# Swapping side chains on a minibinder for an SDR family oxidoreductase

Our target is an SDR family oxidoreductase from Pseudomonadota.

Target sequence: MTSPSEAGATLTGQCAIVTGASGSLGYAAARRLAQAGATVVLADIAGQNEAAEKLAQLGLTVCPHEVDVTDERSIQHLIESVMEKFGRIDILVNSAAIASLLKPAPFEAISAEQWHRLYDVNVVGLARMSAAVSPHMRKAKSGRIINLTSGVAYKAPPGIMHYVATKGAVISVTRSLASELAPDNILVNAVSPGFTPPDEGVLPPELVERFSAIAIANRLIKRHAEPADVANVIHFLASADAAFVTGQVIVADGGSVFN

Starting binder sequence: MLDALFNEAKNAKTKRERRLVQKKLNALYEFFIGSRANIYQKRERNPGKLSEAEEKELEDLDKILAEMLEEMQEIQAELQ

This is the structural model for those sequences.
Amino acid sequence: MTSPSEAGATLTGQCAIVTGASGSLGYAAARRLAQAGATVVLADIAGQNEAAEKLAQLGLTVCPHEVDVTDERSIQHLIESVMEKFGRIDILVNSAAIASLLKPAPFEAISAEQWHRLYDVNVVGLARMSAAVSPHMRKAKSGRIINLTSGVAYKAPPGIMHYVATKGAVISVTRSLASELAPDNILVNAVSPGFTPPDEGVLPPELVERFSAIAIANRLIKRHAEPADVANVIHFLASADAAFVTGQVIVADGGSVFN
Amino acid sequence: MLDALFNEAKNAKTKRERRLVQKKLNALYEFFIGSRANIYQKRERNPGKLSEAEEKELEDLDKILAEMLEEMQEIQAELQ
């Protein structure tokens, strides 16, 4: 005699941290986990207050917190605040990432400094967050870490080799975290999102339609992707239904690439 | 809309405002490199030349990226 609301509240009593939560996919993940009954900490360097306010207006249990994933003190302050307020960390979604911020260029033109900068942010930053939550998850003998990689790890477009490499490294780090954390019943997986239009009003609609049409032509499911398409997979990986899934990458891109 | 974002970047005065603009520009950058990846993905599945329209789309993307990167580099320098 389980009611629909009880069946839909799969994460009741759990606490999730979503990094990059003011970004399109991070926000959708936070919304989806909160809709499932979790208390969700929206962690970001900027925009988290506004994002949390929007979700709170929907009646969701959310809390914003500033974090710089490249700053160990900032990370420790976040974790201490979450533990003081909620006493547990069950789910970490690593959605924070920085793009190369460079004009696409031949691989010979990418400097060692550009390589190191991007690895420090996109790979080491993810590892820092995972290291910060893992003691609490180990003590509880329970936890879920969900990482975001990218379709570029599979597509390998020219001009951005260092960015492609960091997204490939996330796949390997996911496997390594899964191996090390499994003895404590902590499951670690990644999602490779498909090309998703930006939020309404960010770009002219005709520009979004132009480039979304190319993305749709490349995939098997012939519709626009929505942030919820990825967020639903993140929710599955966070849920009890994923209890035998670890070390994996789930590609949520409508069949643009196969893993 | 890009004009509005570039004007917001020009007018950002606090560290918090600059970080918010930087995040918005990062999100747009990811959209454009994803679009670029999709153009190249079609070429690899069908190993002919890009069509004239596809080459134009790549050229348009690269112009937009260049403008965004100029603004982002200025903002990044001010965040030191």

Every structure and binding outcome here is computed rather than measured.

## 1. I33F

We begin in the binder's second helix, where Ile33 rests against the target's Ile160 and Tyr163, and swap it for phenylalanine. Computed binding goes down, so the starting design remains the incumbent.

The ring keeps Ile160 and reaches Leu102 and Pro104 in place of Tyr163. Nearby, binder Arg36 and Gln41 each give up a hydrogen bond, which suggests that the extra bulk unsettles the helix.

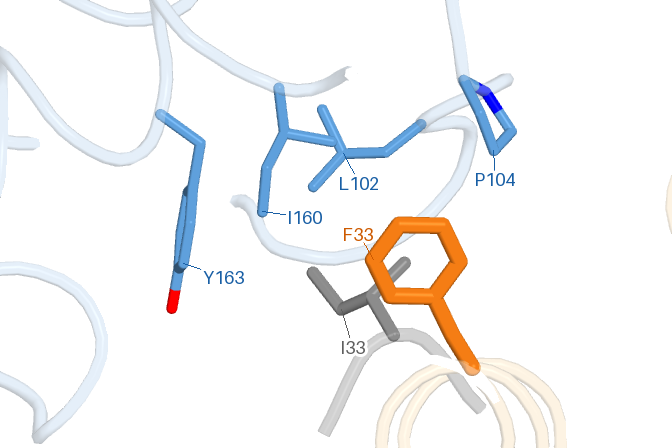
I33F with target Leu102, Pro104, Ile160 and Tyr163; in close-ups the old side chain is gray, the new one orange and the target's residues blue. These views use one predicted model apiece and draw its polar contacts as dashes; the text follows the consensus of the predictions, so the two can differ.

## 2. K23P

On the same helix, binder Lys23 forms a salt bridge with the target's Asp44 and lies along Ile45 and Ala46. With proline here, the mutant scores far below the incumbent.

Pro23 only grazes Ala46. The salt bridge is gone, and proline lacks the backbone NH that a helix uses for hydrogen bonding. Both probably contribute.

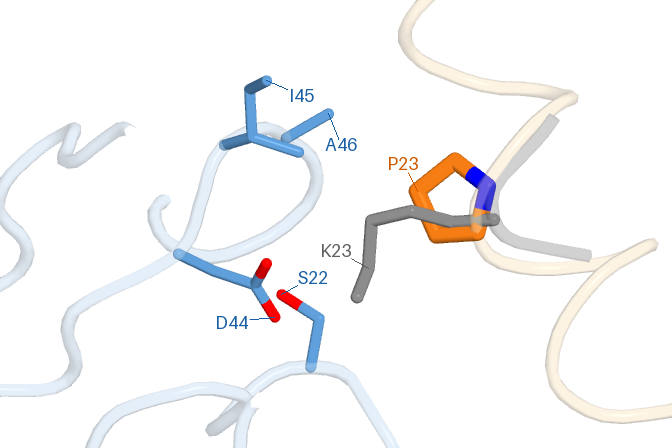
K23P with target Ser22, Asp44, Ile45 and Ala46.

## 3. F32L

Now take binder Phe32, which leans on the target's Leu203 and Leu207, and make it leucine. The calculation disfavors this swap.

Leu32 leaves both partners and just brushes Phe211. It is still hydrophobic, but apparently too small to fill the space as the ring does.

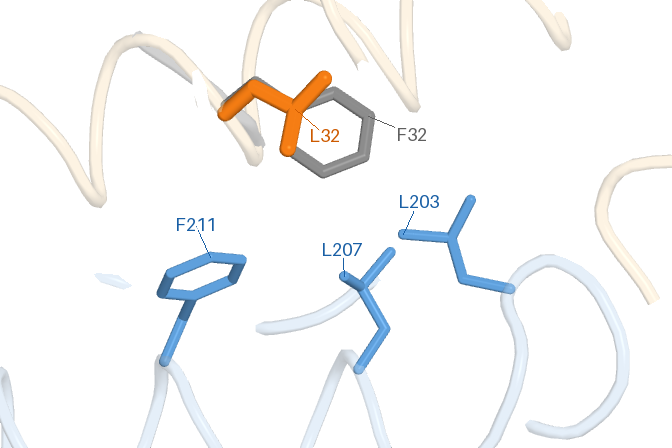
F32L with target Leu203, Leu207 and Phe211.

## 4. M1T

At the binder's N-terminus, Met1 lies along the target loop from Gly201 to Pro204. We swap it for threonine, and computed binding hardly moves. The incumbent stays.

Thr1 makes only faint contact with Gly201 and Val202. A chain end is often mobile, so its packing may have been worth little.

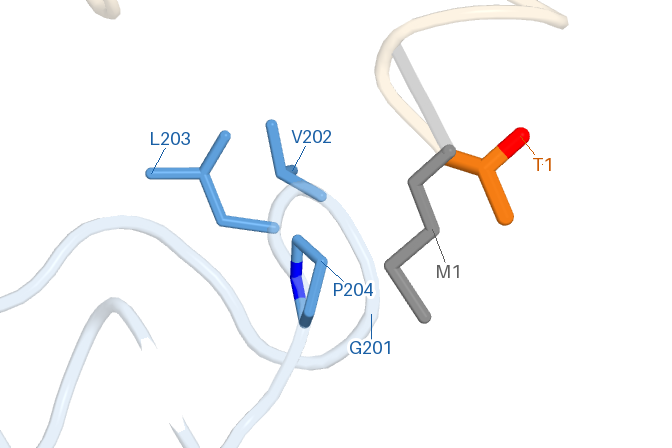
M1T with target Gly201, Val202, Leu203 and Pro204.

## 5. S35W and N38Q

This mutant carries two swaps in the second helix. Binder Ser35 touches the target's Phe211, while Asn38 hydrogen-bonds to Lys155, contacts Ala215 and bonds through its backbone to Asn218. The result is a poorer predicted binder.

Trp35 spreads over Phe211 and Ile214. Gln38 adds contact with Phe195 and another bond to Asn218, but lets go of Lys155, and binder Leu61 comes off Phe211. Crowding is plausible, though we cannot say which swap is responsible.

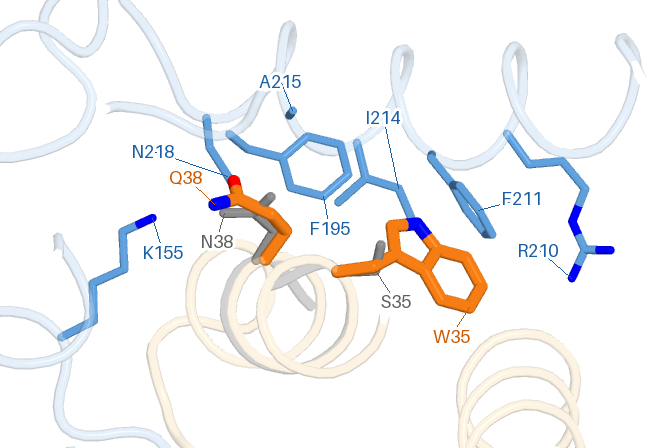
S35W and N38Q with target Lys155, Phe195, Arg210, Phe211, Ile214, Ala215 and Asn218.

## 6. L61I

Over in the binder's third helix, Leu61 sits against the target's Phe211. Changing it to isoleucine leaves the mutant about level with the incumbent, which we keep.

Ile61 meets the same ring. Either shape of this hydrophobic side chain seems to serve.

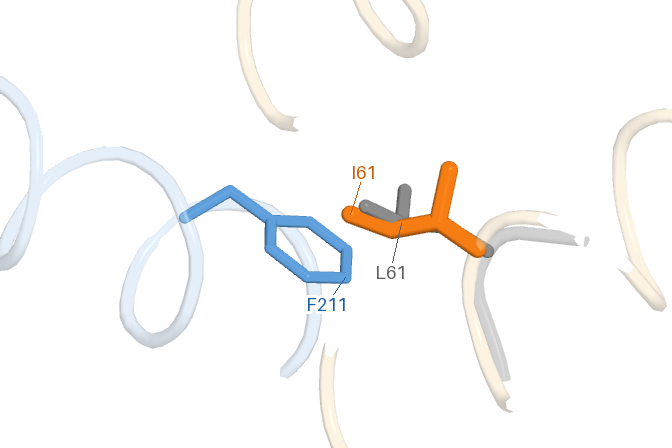
L61I with target Phe211.

## 7. R19D and L20I

Early in the second helix, binder Arg19 pairs with the target's Glu66 and lies against Ile45, and its neighbor Leu20 touches Ala46. They become aspartate and isoleucine, and computed binding falls.

Both new residues are only lightly in touch with the target. Replacing a salt bridge with a negative charge near an acidic surface is a likely cost, but neither swap is tested alone.

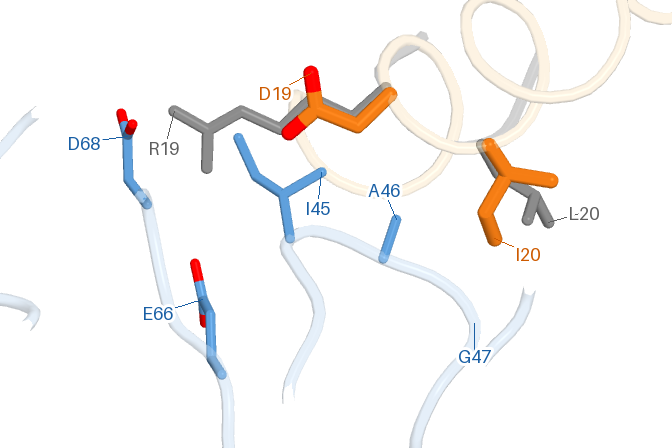
R19D and L20I with target Ile45, Ala46, Gly47, Glu66 and Asp68.

## 8. A37F

Binder Ala37, in the second helix, faces Pro157 in a target loop. What happens with phenylalanine there? The mutant scores below the incumbent.

Phe37 keeps Pro157 and adds Ile160, but binder Ile33 shifts away from Tyr163, and Arg36 loses its hydrogen bond to the backbone of Pro158. The ring seems to make room by disturbing its neighbors.

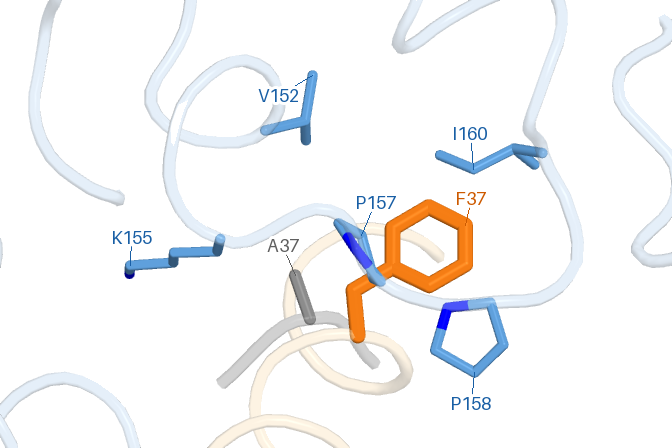
A37F with target Val152, Lys155, Pro157, Pro158 and Ile160.

## 9. F31Y and A37L

Binder Phe31 nestles among the target's Phe195, Pro197, Pro198, Leu203 and Phe211. We make it tyrosine, and also turn Ala37, against Pro157, into leucine. The pair is disfavored by the calculation.

Tyr31 keeps all of the ring's partners. Leu37 extends to Lys155, while binder Asn38 loses its hydrogen bond to that lysine. Bulk at 37 would fit the previous result, although the tyrosine may share the blame.

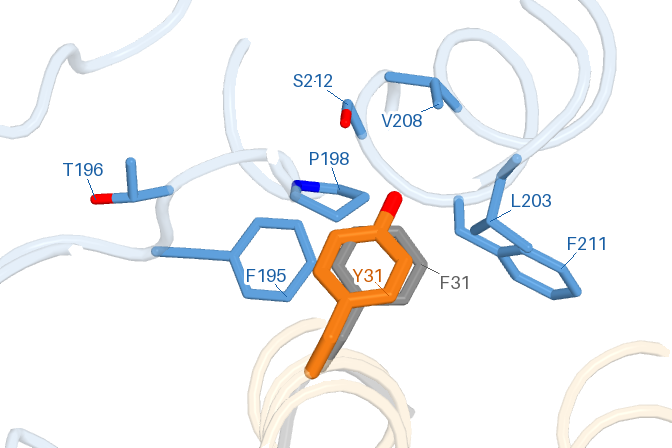
F31Y with target Phe195, Thr196, Pro198, Leu203, Val208, Phe211 and Ser212.

## 10. Y40L

Farther along the second helix, binder Tyr40 rests on the target's Pro158. With leucine in its place, predicted binding is essentially unchanged, and the incumbent holds.

Leu40 covers the same proline, while some neighboring contacts come and go. A nonpolar surface appears to be enough here, with no need for the ring or its hydroxyl.

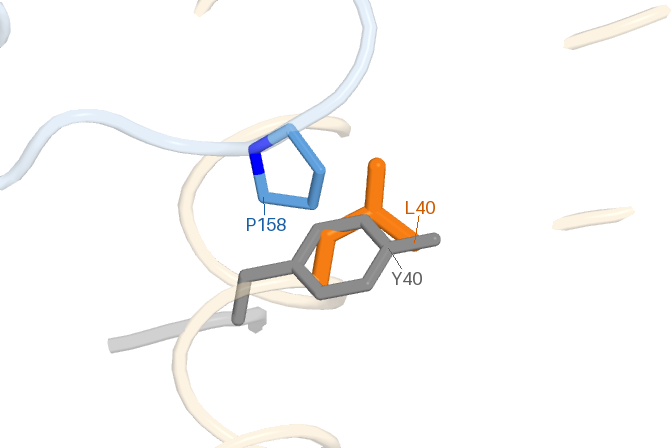
Y40L with target Pro158.

## 11. F31D and L69Y

Here we put aspartate in place of binder Phe31, in its hydrophobic pocket, and tyrosine in place of Leu69, which lies on the third helix against the target's Leu101, Leu102 and Lys103. The mutant scores about the same as the incumbent and is not carried forward.

Asp31 retains only Phe195 and Leu203, while Tyr69 keeps the leucine's partners. We would expect a charge in that pocket to be costly. New hydrogen bonds from binder Asn26 to the target's Ala97 and Ser100 may compensate, but the paired swaps leave that uncertain.

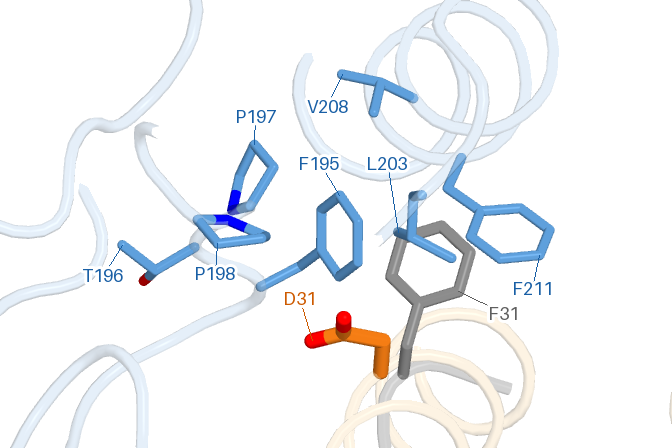
F31D with target Phe195, Thr196, Pro197, Pro198, Leu203, Val208 and Phe211.

## 12. E57R

Binder Glu57, on the third helix, touches the target's Ile214. We reverse its charge with arginine. Computed binding goes up, and this mutant becomes the incumbent.

Arg57 lies against Arg210 and Phe211, binder Lys42 now meets Ile214, and Ser35 gains a hydrogen bond to the backbone of Phe211. The repacking may help, but it puts a positive charge beside Arg210, so the contacts do not fully explain the gain.

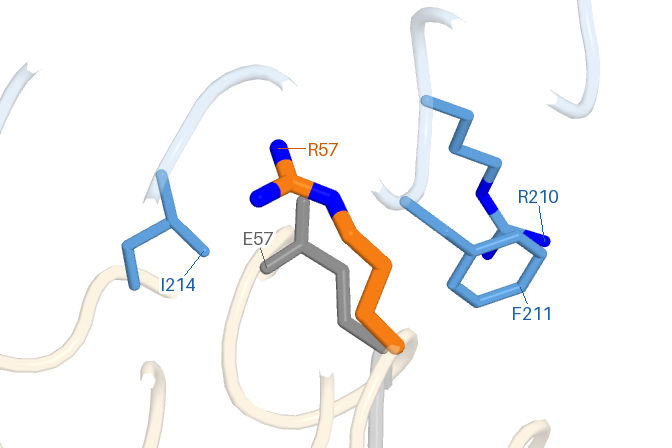
E57R with target Arg210, Phe211 and Ile214.

## 13. A66F

Also on the third helix, binder Ala66 is only just within reach of the target's Lys103. Swapping in phenylalanine gives a poorer predicted binder than the new incumbent.

The ring does settle against Lys103, but binder Phe31 loses Pro197, Phe32 loses Phe211 and Ser35 loses Phe195. A gain at the edge may be costing us fit in the middle.

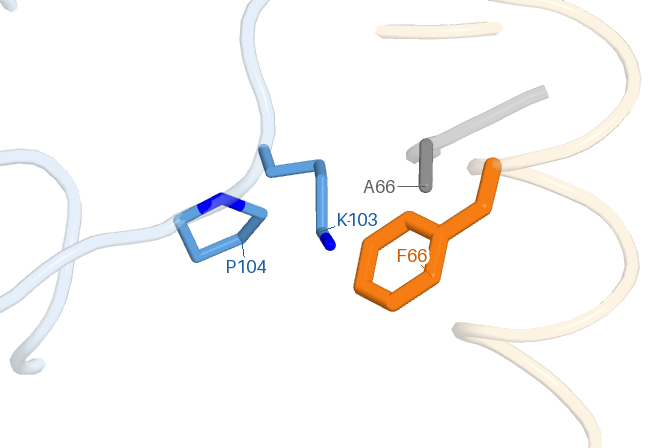
A66F with target Lys103 and Pro104.

## 14. K23N

We return to binder Lys23, with its salt bridge to the target's Asp44 and its contacts with Ile45 and Ala46, and try asparagine. Computed binding drops sharply.

The binder adopts a different pose, leaving Asn23 faintly touching Lys155. Asparagine is less disruptive to a helix than proline, yet both fare badly. The shared loss of a long, positive side chain suggests that the bridge to Asp44 helps fix the pose.

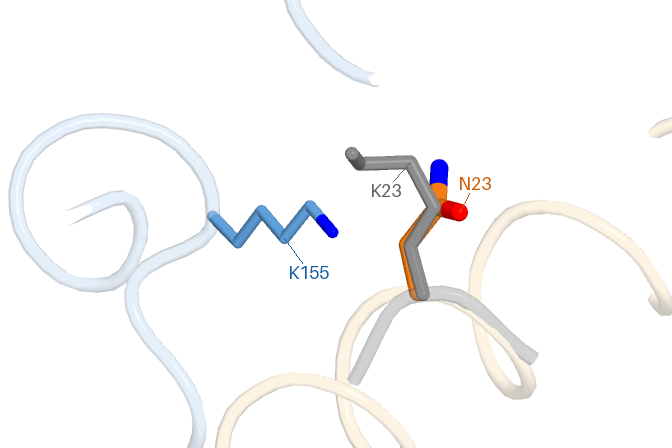
K23N with target Lys155, the old binder laid onto the new pose.

## 15. Y29R and N38D

In the incumbent, binder Tyr29 touches the target's Ser100 and hydrogen-bonds to the backbone of Leu102. Asn38 hydrogen-bonds to Lys155 and also meets Ala215 and Asn218. We swap them for arginine and aspartate. This is a better predicted binder, and it takes over as the incumbent, with Arg57 still in place.

Arg29 stretches along Ala99, Ser100 and Leu101. Asp38, nearly the same shape as asparagine, keeps the old partners and turns the bond with Lys155 into a salt bridge. That is an appealing explanation, but neither swap can take the credit alone.

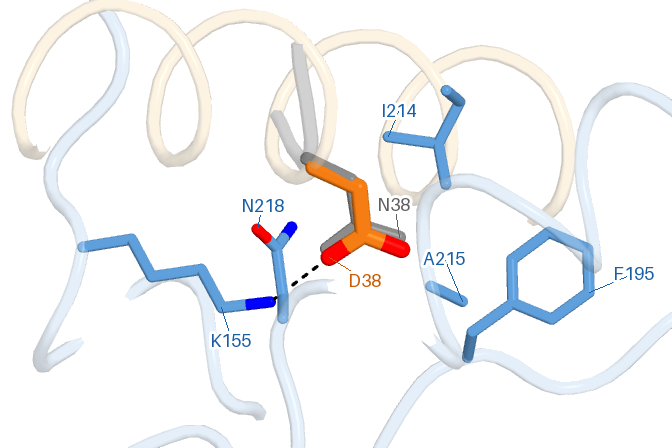
N38D with target Lys155, Phe195, Ile214, Ala215 and Asn218.

## 16. A37V

Back at binder Ala37, still facing the target's Pro157, we try valine. The calculation disfavors it relative to the incumbent.

Val37 reaches Lys155 as well, but binder Ile33 loses Ile160 and Gln41 loses a hydrogen bond to Asn218. Every mutant with a larger residue here has scored lower, which points to a tight space. Valine's branching also suits a helix less well than alanine does.

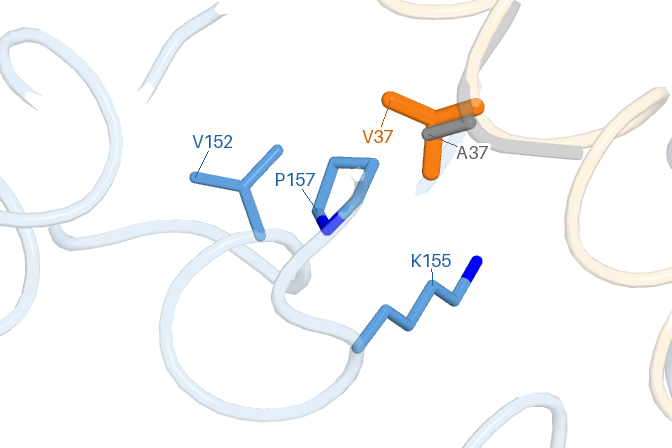
A37V with target Val152, Lys155 and Pro157.

## 17. F31Y and R57E

We again put tyrosine into the pocket held by binder Phe31, and return Arg57, by now only skimming the target's Arg210, to glutamate. Computed binding stays about where it was, so the incumbent keeps Phe31 and Arg57.

Tyr31 holds the pocket contacts except Phe195, and Glu57 forms a salt bridge with Arg210. The swaps may offset each other, or both may matter little in this background. Either way, we should not read a firm charge preference into position 57.

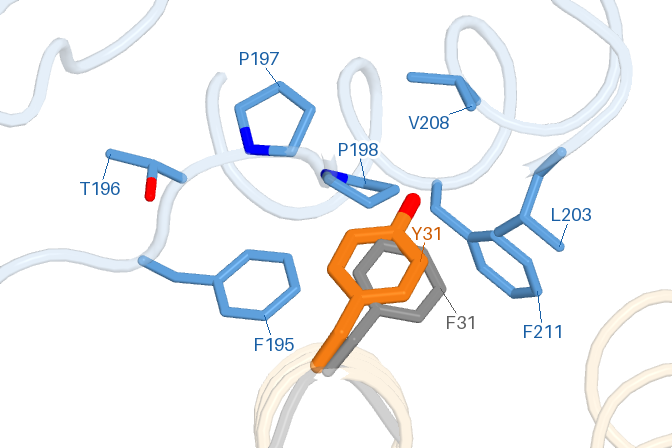
F31Y with target Phe195, Thr196, Pro197, Pro198, Leu203, Val208 and Phe211.

## 18. Y40K

Binder Tyr40 now covers the target's Pro157 and Pro158, and we swap it for lysine. The mutant scores far below the incumbent.

The prediction cannot place this binder reliably, so we have no new contacts to read. Since leucine was tolerated in the starting design, the likely trouble is a charge against the nonpolar prolines, perhaps worsened by the target's nearby Lys155.

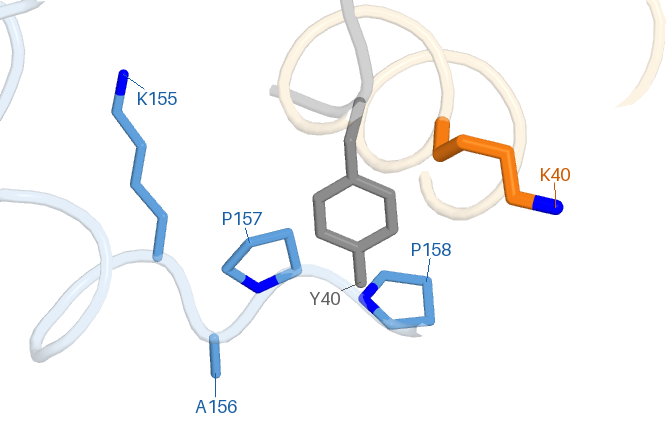
Y40K with target Lys155, Ala156, Pro157 and Pro158.

## What this target wants from a binder

The best design is mutant 15, carrying Y29R, N38D and E57R. It scores far above the starting design, and its interface is predicted with confidence.

Final binder sequence: MLDALFNEAKNAKTKRERRLVQKKLNALREFFIGSRADIYQKRERNPGKLSEAEEKRLEDLDKILAEMLEEMQEIQAELQ

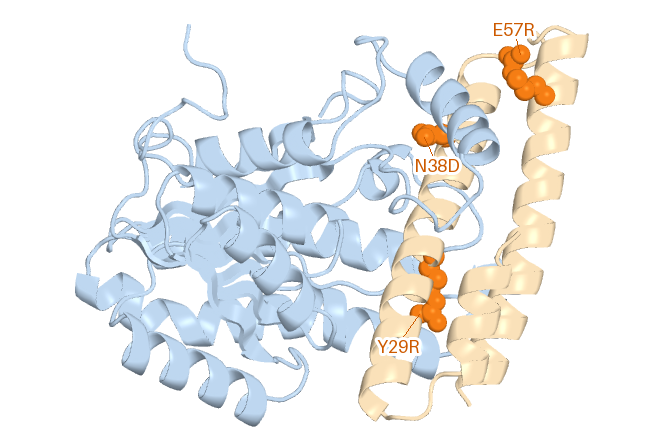
The final complex, with the target pale blue, the binder pale orange and the side chains that differ from the start as orange spheres.

The binder's second helix carries most of the interface. The predictions favor lysine at 23 facing the target's Asp44, and Arg19 with Leu20 beside it. They also favor the combination of Arg29 along the Ala99 to Leu101 loop and Asp38 opposite Lys155. Binder Gln41 and Arg45 hydrogen-bond to Asn218 and Ser256, though neither was varied.

Between those polar ends, the calculation prefers well-sized nonpolar side chains: phenylalanine at 32, isoleucine at 33, alanine at 37, and tyrosine or leucine at 40 against the target's prolines. Phe31 fills a hydrophobic pocket, but paired swaps leave its importance unsettled. On the third helix, leucine or isoleucine suits 61, and arginine is favored at 57, less firmly.

The changes to avoid, according to the predictions, are losing Lys23, putting lysine at 40, shrinking Phe32, and adding bulk at 33, 37 or 66, even when the larger side chain touches more of the target.